# Mutating a helical minibinder against peptidase M22 glycoprotease

The binder covers a mostly helical surface of peptidase M22 glycoprotease from Eubacteriales. Methionine, alanine, isoleucine and leucine side chains give this surface a nonpolar character, with serine, threonine, glutamine and charged residues among and around them. The binder, a 77-residue miniprotein, lays its helices 2 and 4 across it.

Target sequence: MKLLALDTSSMTATVALLDEDKVIGEYTLNHRKSHSEKLMPMIEEIVRSCELTPKDIDVFAVSLGPGSFTGLRIGIATIRAMAQALDKPVVGVPTLEALAFNLFQSTGFVCPIIDAQRDLVYTGVFQWVKGQMVEVVPQQVLHIDELMDRLQKETEAVYFVGDAIDKFSLILKERLGAQFQVPPKKFLIPSAASVGEIAKIKFEKGLVGDIAPIYMRKSAAEVQYDEKMKGRA

Starting binder: MDDIFEKLFDKMDGTVNEDQLIEWFLKIIDKYVNGKIDEEEFDRWFEFLEKNHTDDTSKEYIKFFKDLFKYAKKILN

In silico complex, binder last:
């Protein structure tokens, strides 16, 4: 079984090709070019370099978000178009799960944080238990202070991943102290191989079908507009 | 390509946002893959969008979807 996975939920574009035995290839670009300029060449290159054609791909997988609205739409549209053209199944993977998967069997907790503007993050808290990734805090939008309040109840280390670490580094360090851990840079960015590994598990469980971006909250503009209208009552 | 063009025409007086462009493109790809429209109809859709949407963001999406369409066509052949 050949599986093509991609993640365009952030500034990073990443594509991976997997089979039953291995990650055959992974191609990741964290560069200023837009996803629309780089994604198709990346897919074509990885398929060609593995001496395959698109017809050899059995399953398509994509990160569903949360994350960049524009990036997610590009990635999801790409996977839907390829899968439809080839009449092949599609598996969607939540972005937070894929990020947490980067830290396989880490001790303590894994806490992906994605910038949700202002002082909000898309987040969840995960723990590795006997090779299984367990969701300890449900995936949701939290104010950074609410996340800190929840994590301060724990004594174990918390490994952060995702694009919001730098933005909140002072609060994270101040509130969590020794609990606050950041892995090497290699593990902080999206990995299509992680998307693919999770997608394999989901596919084996029959979790396939139409996919759509995960929107955990209204856009910042919608929230601000709703709050203004509510205050005028 | 009647329904698709008609909905696009209804939005000619306003800006078509990125979500709408992506949604319309996915419908067009689906119709082409299922043999409901031919390549000539597909090309007319892109010509219409290029003519009526000249901002840099729209041009970027239109180019991306043209490239994706070419790749999908290659897969079918």

Every structure and every verdict on binding here comes from computation, not from experiment. Each trial mutates the template, meaning the best design so far, and is compared with it. Mutations always refer to binder residues.

## Trial 1: Y61L

The modelled interface is essentially unchanged. On binder helix 4, Y61 donates or accepts a hydrogen bond with target T70 and rests against T70 and I74. Leucine has no hydroxyl and keeps only the nonpolar contact with I74, which suggests that the hydrogen bond adds little here. The starting design remains the template.

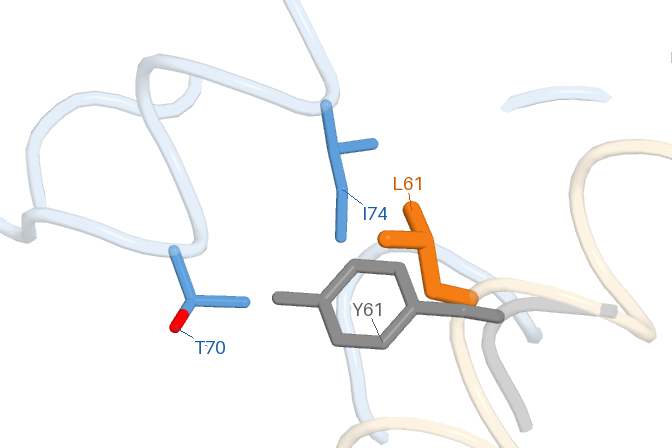
Y61L beside target T70 and I74, with the old side chain in gray, the new one in orange and target residues in blue. In every panel, a dashed line is a polar contact in that particular model; the description keeps to bonds found in a majority of the models.

## Trial 2: A72Y

Predicted binding stays about level. A72, on helix 4, only grazes target A85, whereas tyrosine is long enough to lie against it. This added contact brings no evident gain, and the mutation is not kept.

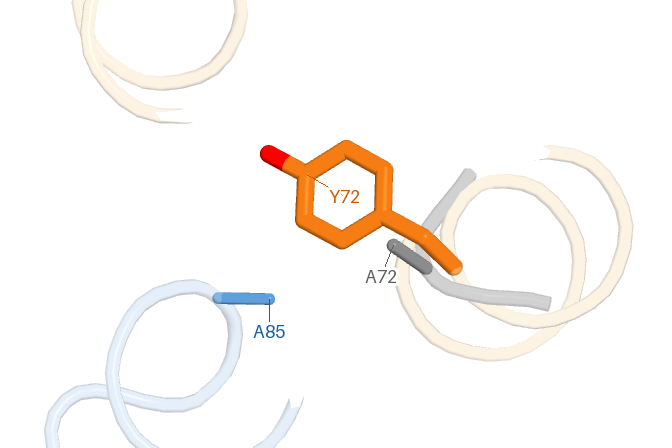
A72Y with target A85.

## Trial 3: D19Y/D30E

This variant is a poorer predicted binder. In the template, helix 2 uses D19 for a salt bridge with target R73 and D30 for a hydrogen bond with target Q84. Tyrosine removes the charge facing the arginine, while glutamate keeps its charge but holds it one carbon farther out. The variant cannot be placed reliably on the target, and either change could be responsible. Both are dropped.

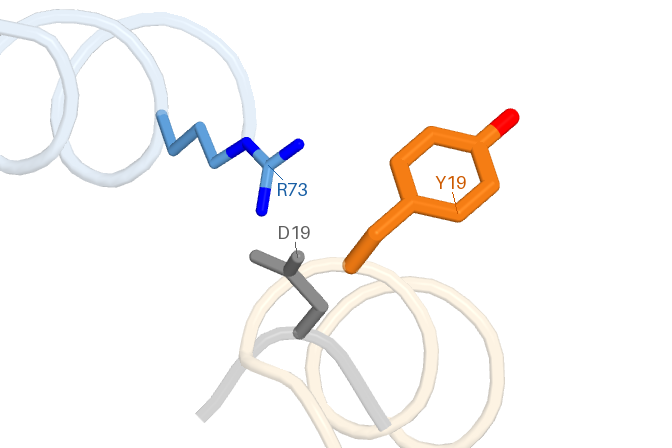
D19Y with target R73.

## Trial 4: L68E

The modelled interface deteriorates, leaving no dependable binding arrangement. L68 projects from helix 4 into a largely nonpolar patch formed by target M40, T78 and A81. A carboxylate there would have to shed water without finding a positive partner, a likely reason for the loss. The template keeps its leucine.

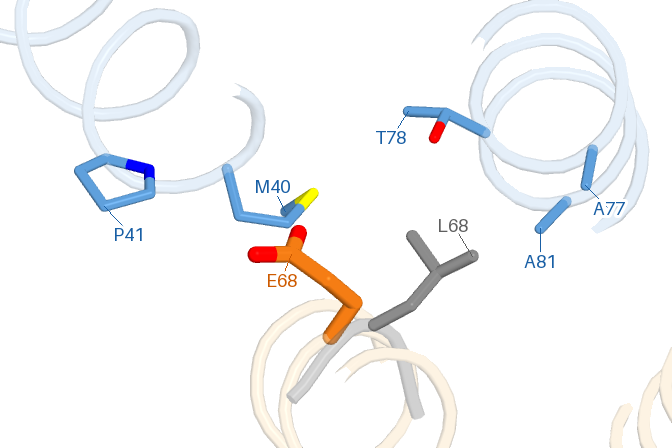
L68E, laid onto the earlier design's pose, with target M40, P41, A77, T78 and A81.

## Trial 5: I22P/Y71F

The pair makes a poorer predicted binder, with no trustworthy placement on the target. In the template, I22 leans on target R73, and Y71 on helix 4 lies against target M40, E44, P54 and M82. Proline lacks a backbone NH and may disturb helix 2, while phenylalanine preserves the ring and loses only the hydroxyl. The proline is the more obvious suspect, but the two effects are not separated. Neither mutation is retained.

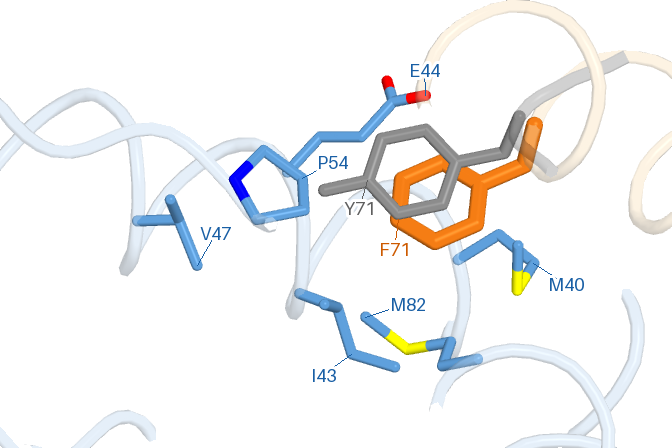
Y71F among target M40, I43, E44, V47, P54 and M82.

## Trial 6: E60T/Y71N

Again the modelled interface deteriorates. E60, on helix 4, hydrogen-bonds to target S34 and S36, and the shorter threonine may fail to reach them. Asparagine replaces the broad ring of Y71 with a small polar group, ill suited to covering methionines and a proline. The model finds no convincing position for this variant, so these explanations remain inferences. The template stands.

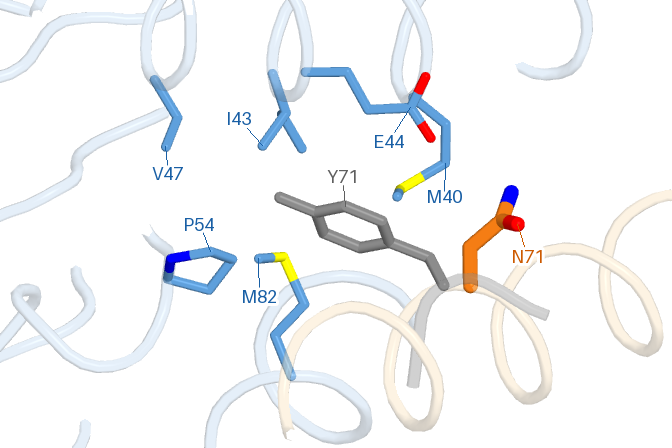
Y71N with target M40, I43, E44, V47, P54 and M82.

## Trial 7: L26R

The result is a poorer predicted binder, whose position on the target is uncertain. L26 on helix 2 sits against target A77 and R80. An arginine here plausibly suffers twice, by giving up a compact nonpolar side chain and by bringing a positive charge close to R80. It is discarded.

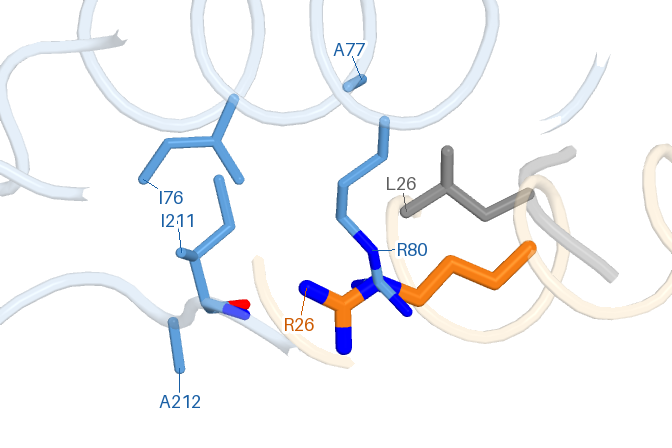
L26R, laid onto the earlier design's pose, with target I76, A77, R80, I211 and A212.

## Trial 8: I22L/E60L/Y71N

With these mutations the modelled interface deteriorates, and no reliable complex emerges. I22L is a mild swap beside target R73, but leucine at 60 cannot hydrogen-bond to target S34 and S36, and asparagine again removes the ring at 71. As in trial 6, positions 60 and 71 change together, so the cost of each is unknown. None of the mutations carries forward.

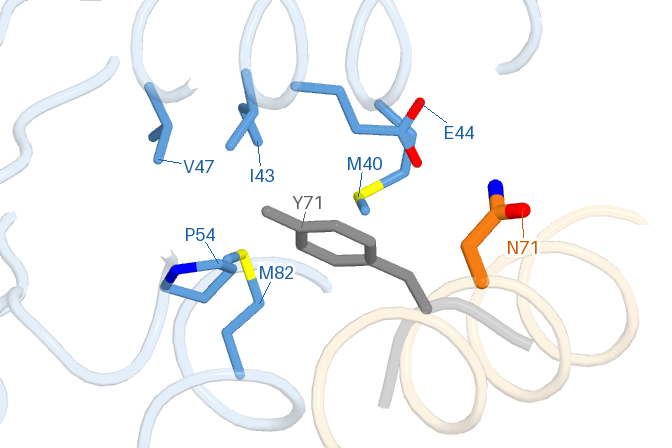
Y71N surrounded by target M40, I43, E44, V47, P54 and M82.

## Trial 9: I22V/K74P

The modelled interface holds roughly steady. The smaller valine at 22 touches target A77 in place of R73. Position 74, on helix 4, has no consistent target contact as either lysine or proline. The proline may be tolerated because it falls near the binder's C-terminus, where little helix follows it. The starting design is still the template.

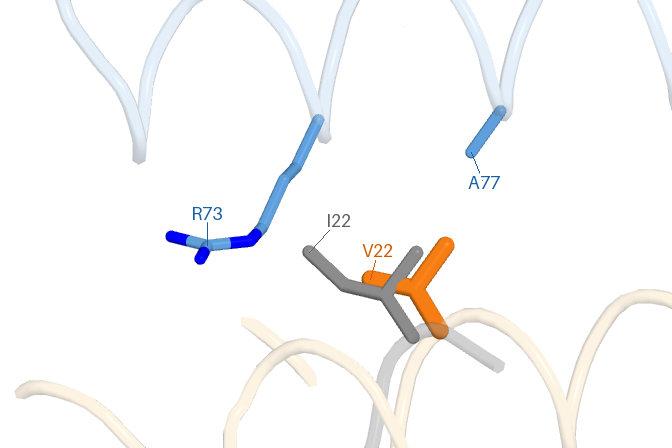
I22V with target R73 and A77.

## Trial 10: F64E/Y71K

This combination is a poorer predicted binder and has no credible docking position. In the template, F64 on helix 4 contacts target S36 and I74, while Y71 covers the patch around target M40 and M82. Both rings become charged side chains, which probably sit badly against nonpolar surface, even though lysine could in principle pair with target E44. Blame cannot be divided between the mutations, and both are set aside.

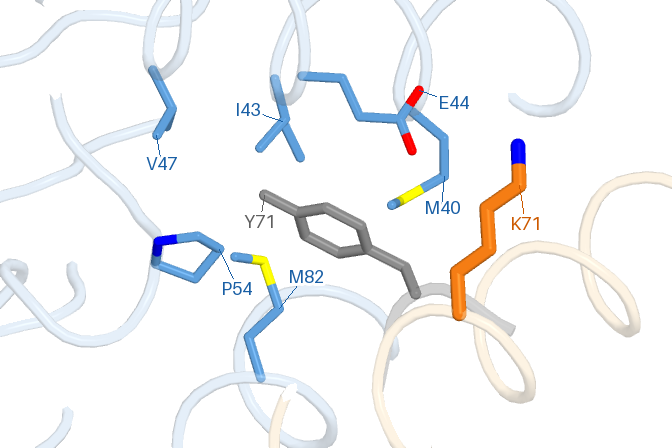
Y71K, laid onto the earlier design's pose, with target M40, I43, E44, V47, P54 and M82.

## Trial 11: E18P/L26I/Y61L

The modelled interface improves. On helix 2, E18 trades its hydrogen bond with target T70 for a nonpolar contact between proline and target F69. Proline is generally easier to accommodate at the start of a helix, as here. Isoleucine at 26 stays on target R80 and shifts from A77 to A81. Leucine at 61 leaves target T70 and I74 for R73.

Elsewhere, binder I22 gains contact with target A77, and binder I29 and D30 settle against target Q84. Binder D19, V33 and Y71 lose packing with target R73, A85 and P54, respectively. The spread of changes suggests a small reseating of the binder. Y61L alone was neutral, so the gain probably involves one or both of its companions. The triple mutant becomes the template.

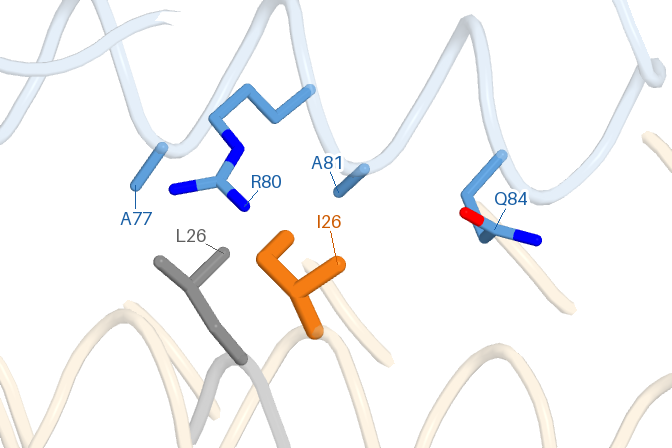
L26I with target A77, R80, A81 and Q84.

## Trial 12: F64S

The variant is a better predicted binder. In the current template F64 presses against target S36, M40 and I74, whereas serine only brushes S36 and I74, so the local contacts do not explain the gain.

Along helix 2, binder F25 now meets target A81, I26 reaches target Q84, and I29 moves from target Q84 to A85. Binder D19 loses a hydrogen bond to target Y215, and binder F65 leaves target A77. Removing the bulky ring may let the helices settle more favorably. The ring is therefore dispensable in this template, and the loss in trial 10 may reflect the charge at 64 or the change at 71. F64S is kept.

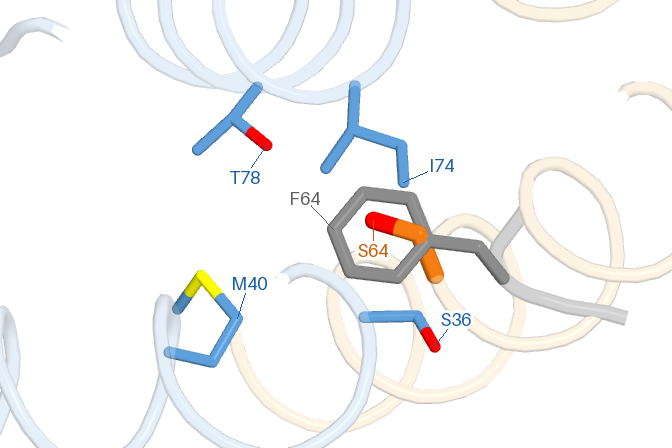
F64S with target S36, M40, I74 and T78.

## Trial 13: E23M

The modelled interface deteriorates sharply. In this template, E23 on helix 2 forms a salt bridge with target R80. Methionine is similar in length but uncharged, and makes no lasting contact with the target. Binder S64 gains contact with target S36, which falls well short of compensating. Because this is a single mutation, it points strongly to the value of the charge pair. E23 stays.

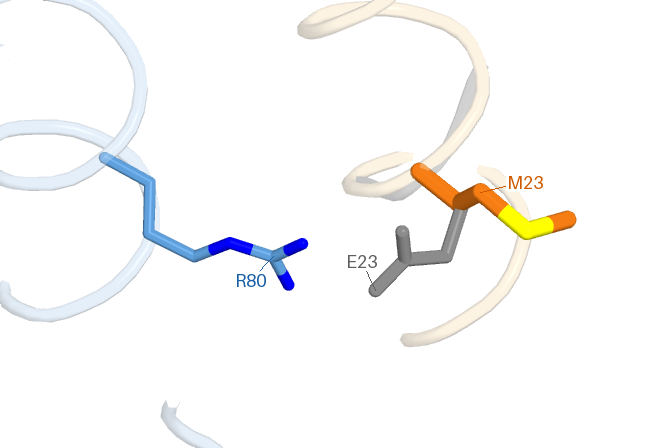
E23M with target R80.

## Trial 14: E23S/K63H/L68F

This is a far poorer predicted binder. Serine at 23 also loses the salt bridge with target R80. On helix 4, histidine at 63 lies against target S36 and E37, where lysine only skimmed S36. Phenylalanine at 68 keeps target M40 and A81 but exchanges T78 for M82.

Binder S64 gains target I74, while binder E60 loses its hydrogen bond and packing with target S36, and binder Y71 loses target P54. Given trial 13, the missing salt bridge could account for much of the decline, so H63 and F68 cannot be judged individually. The template is unchanged.

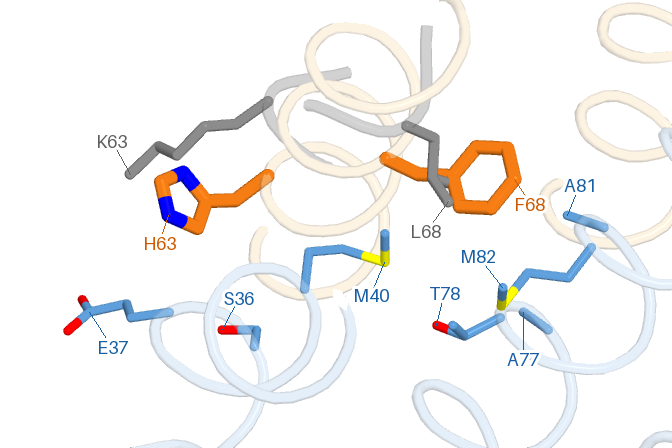
L68F and K63H with target S36, E37, M40, A77, T78, A81 and M82.

## Trial 15: D67L

Here the modelled interface improves. D67 on helix 4 touches target M40, while leucine contacts both M40 and E37. A nonpolar side chain is a more natural neighbor for methionine, and removing the aspartate may also relieve repulsion from the acidic E37. Binder S64 gains contact with target S36, and binder I75 loses packing with target K55. D67L joins the template.

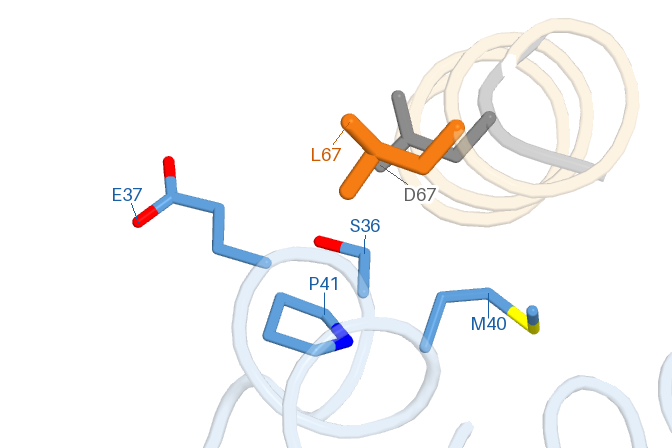
D67L with target S36, E37, M40 and P41.

## Trial 16: L68V/A72L

Together these give a better predicted binder. Valine at 68 retains target M40 and T78 and gives up A81. One helical turn along, A72 has no stable target contact in this template, but leucine reaches target M82 and A85. The pair seems to redistribute nonpolar bulk along helix 4. Tyrosine at 72 was neutral in the starting design, so size alone is unlikely to be the explanation, and neither new mutation is tested separately. Both are kept.

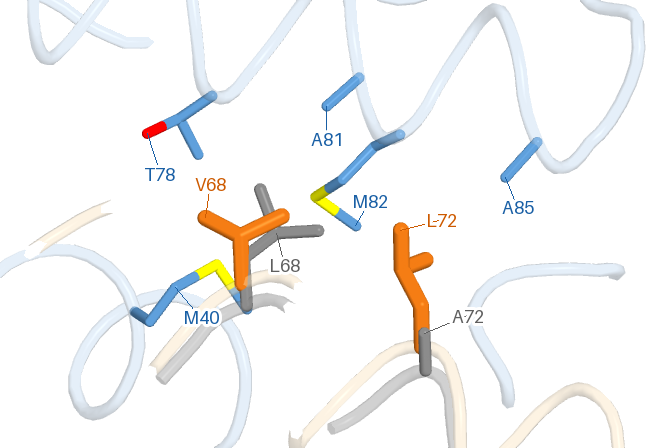
L68V and A72L with target M40, T78, A81, M82 and A85.

## The final design

The best design comes from trial 16 and carries E18P/L26I/Y61L/F64S/D67L/L68V/A72L. It is a far better predicted binder than the starting design, and its interface is modelled with confidence.

Final binder: MDDIFEKLFDKMDGTVNPDQLIEWFIKIIDKYVNGKIDEEEFDRWFEFLEKNHTDDTSKELIKSFKLVFKYLKKILN

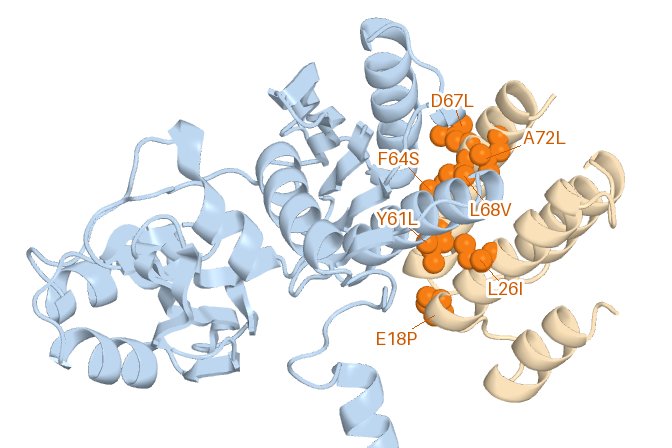
The whole final complex, with the target in pale blue, the binder in pale orange and the side chains that differ from the start as orange spheres.

## What this target wants from a binder

On binder helix 2, the predictions favor acidic residues facing the target's arginines. The clearest case is E23 with target R80, since both variants lacking it fare far worse. In the final model, binder D19 also pairs with target R73 and hydrogen-bonds to Y215, and binder D30 hydrogen-bonds to target Q84. Nonpolar binder residues I22, F25, I26, I29 and V33 cover the target helix from R73 to A85.

On helix 4, the predictions favor aliphatic side chains at 67, 68 and 72, around target M40, T78, M82 and A85, and a small serine over phenylalanine at 64. Binder L61 rests on target R73 and I74, and binder I75 on target P54 and L86. Y71 spans target M40, E44, P54 and M82. Every variant replacing it does worse, though always alongside other mutations. Polar contacts flank this stretch: binder T57 with target T70, binder E60 with target S34 and S36, and binder K74 with target E44. The last is absent from the starting design, so its importance is untested.

The predictions argue against removing the acid at 23, placing arginine at 26 or burying glutamate at 68. With less certainty, they also discourage proline at 22 and the loss of D19, E60 or Y71. Overall, they favor well-fitted nonpolar side chains bordered by matched charges and hydrogen bonds, with no reward for bulk alone.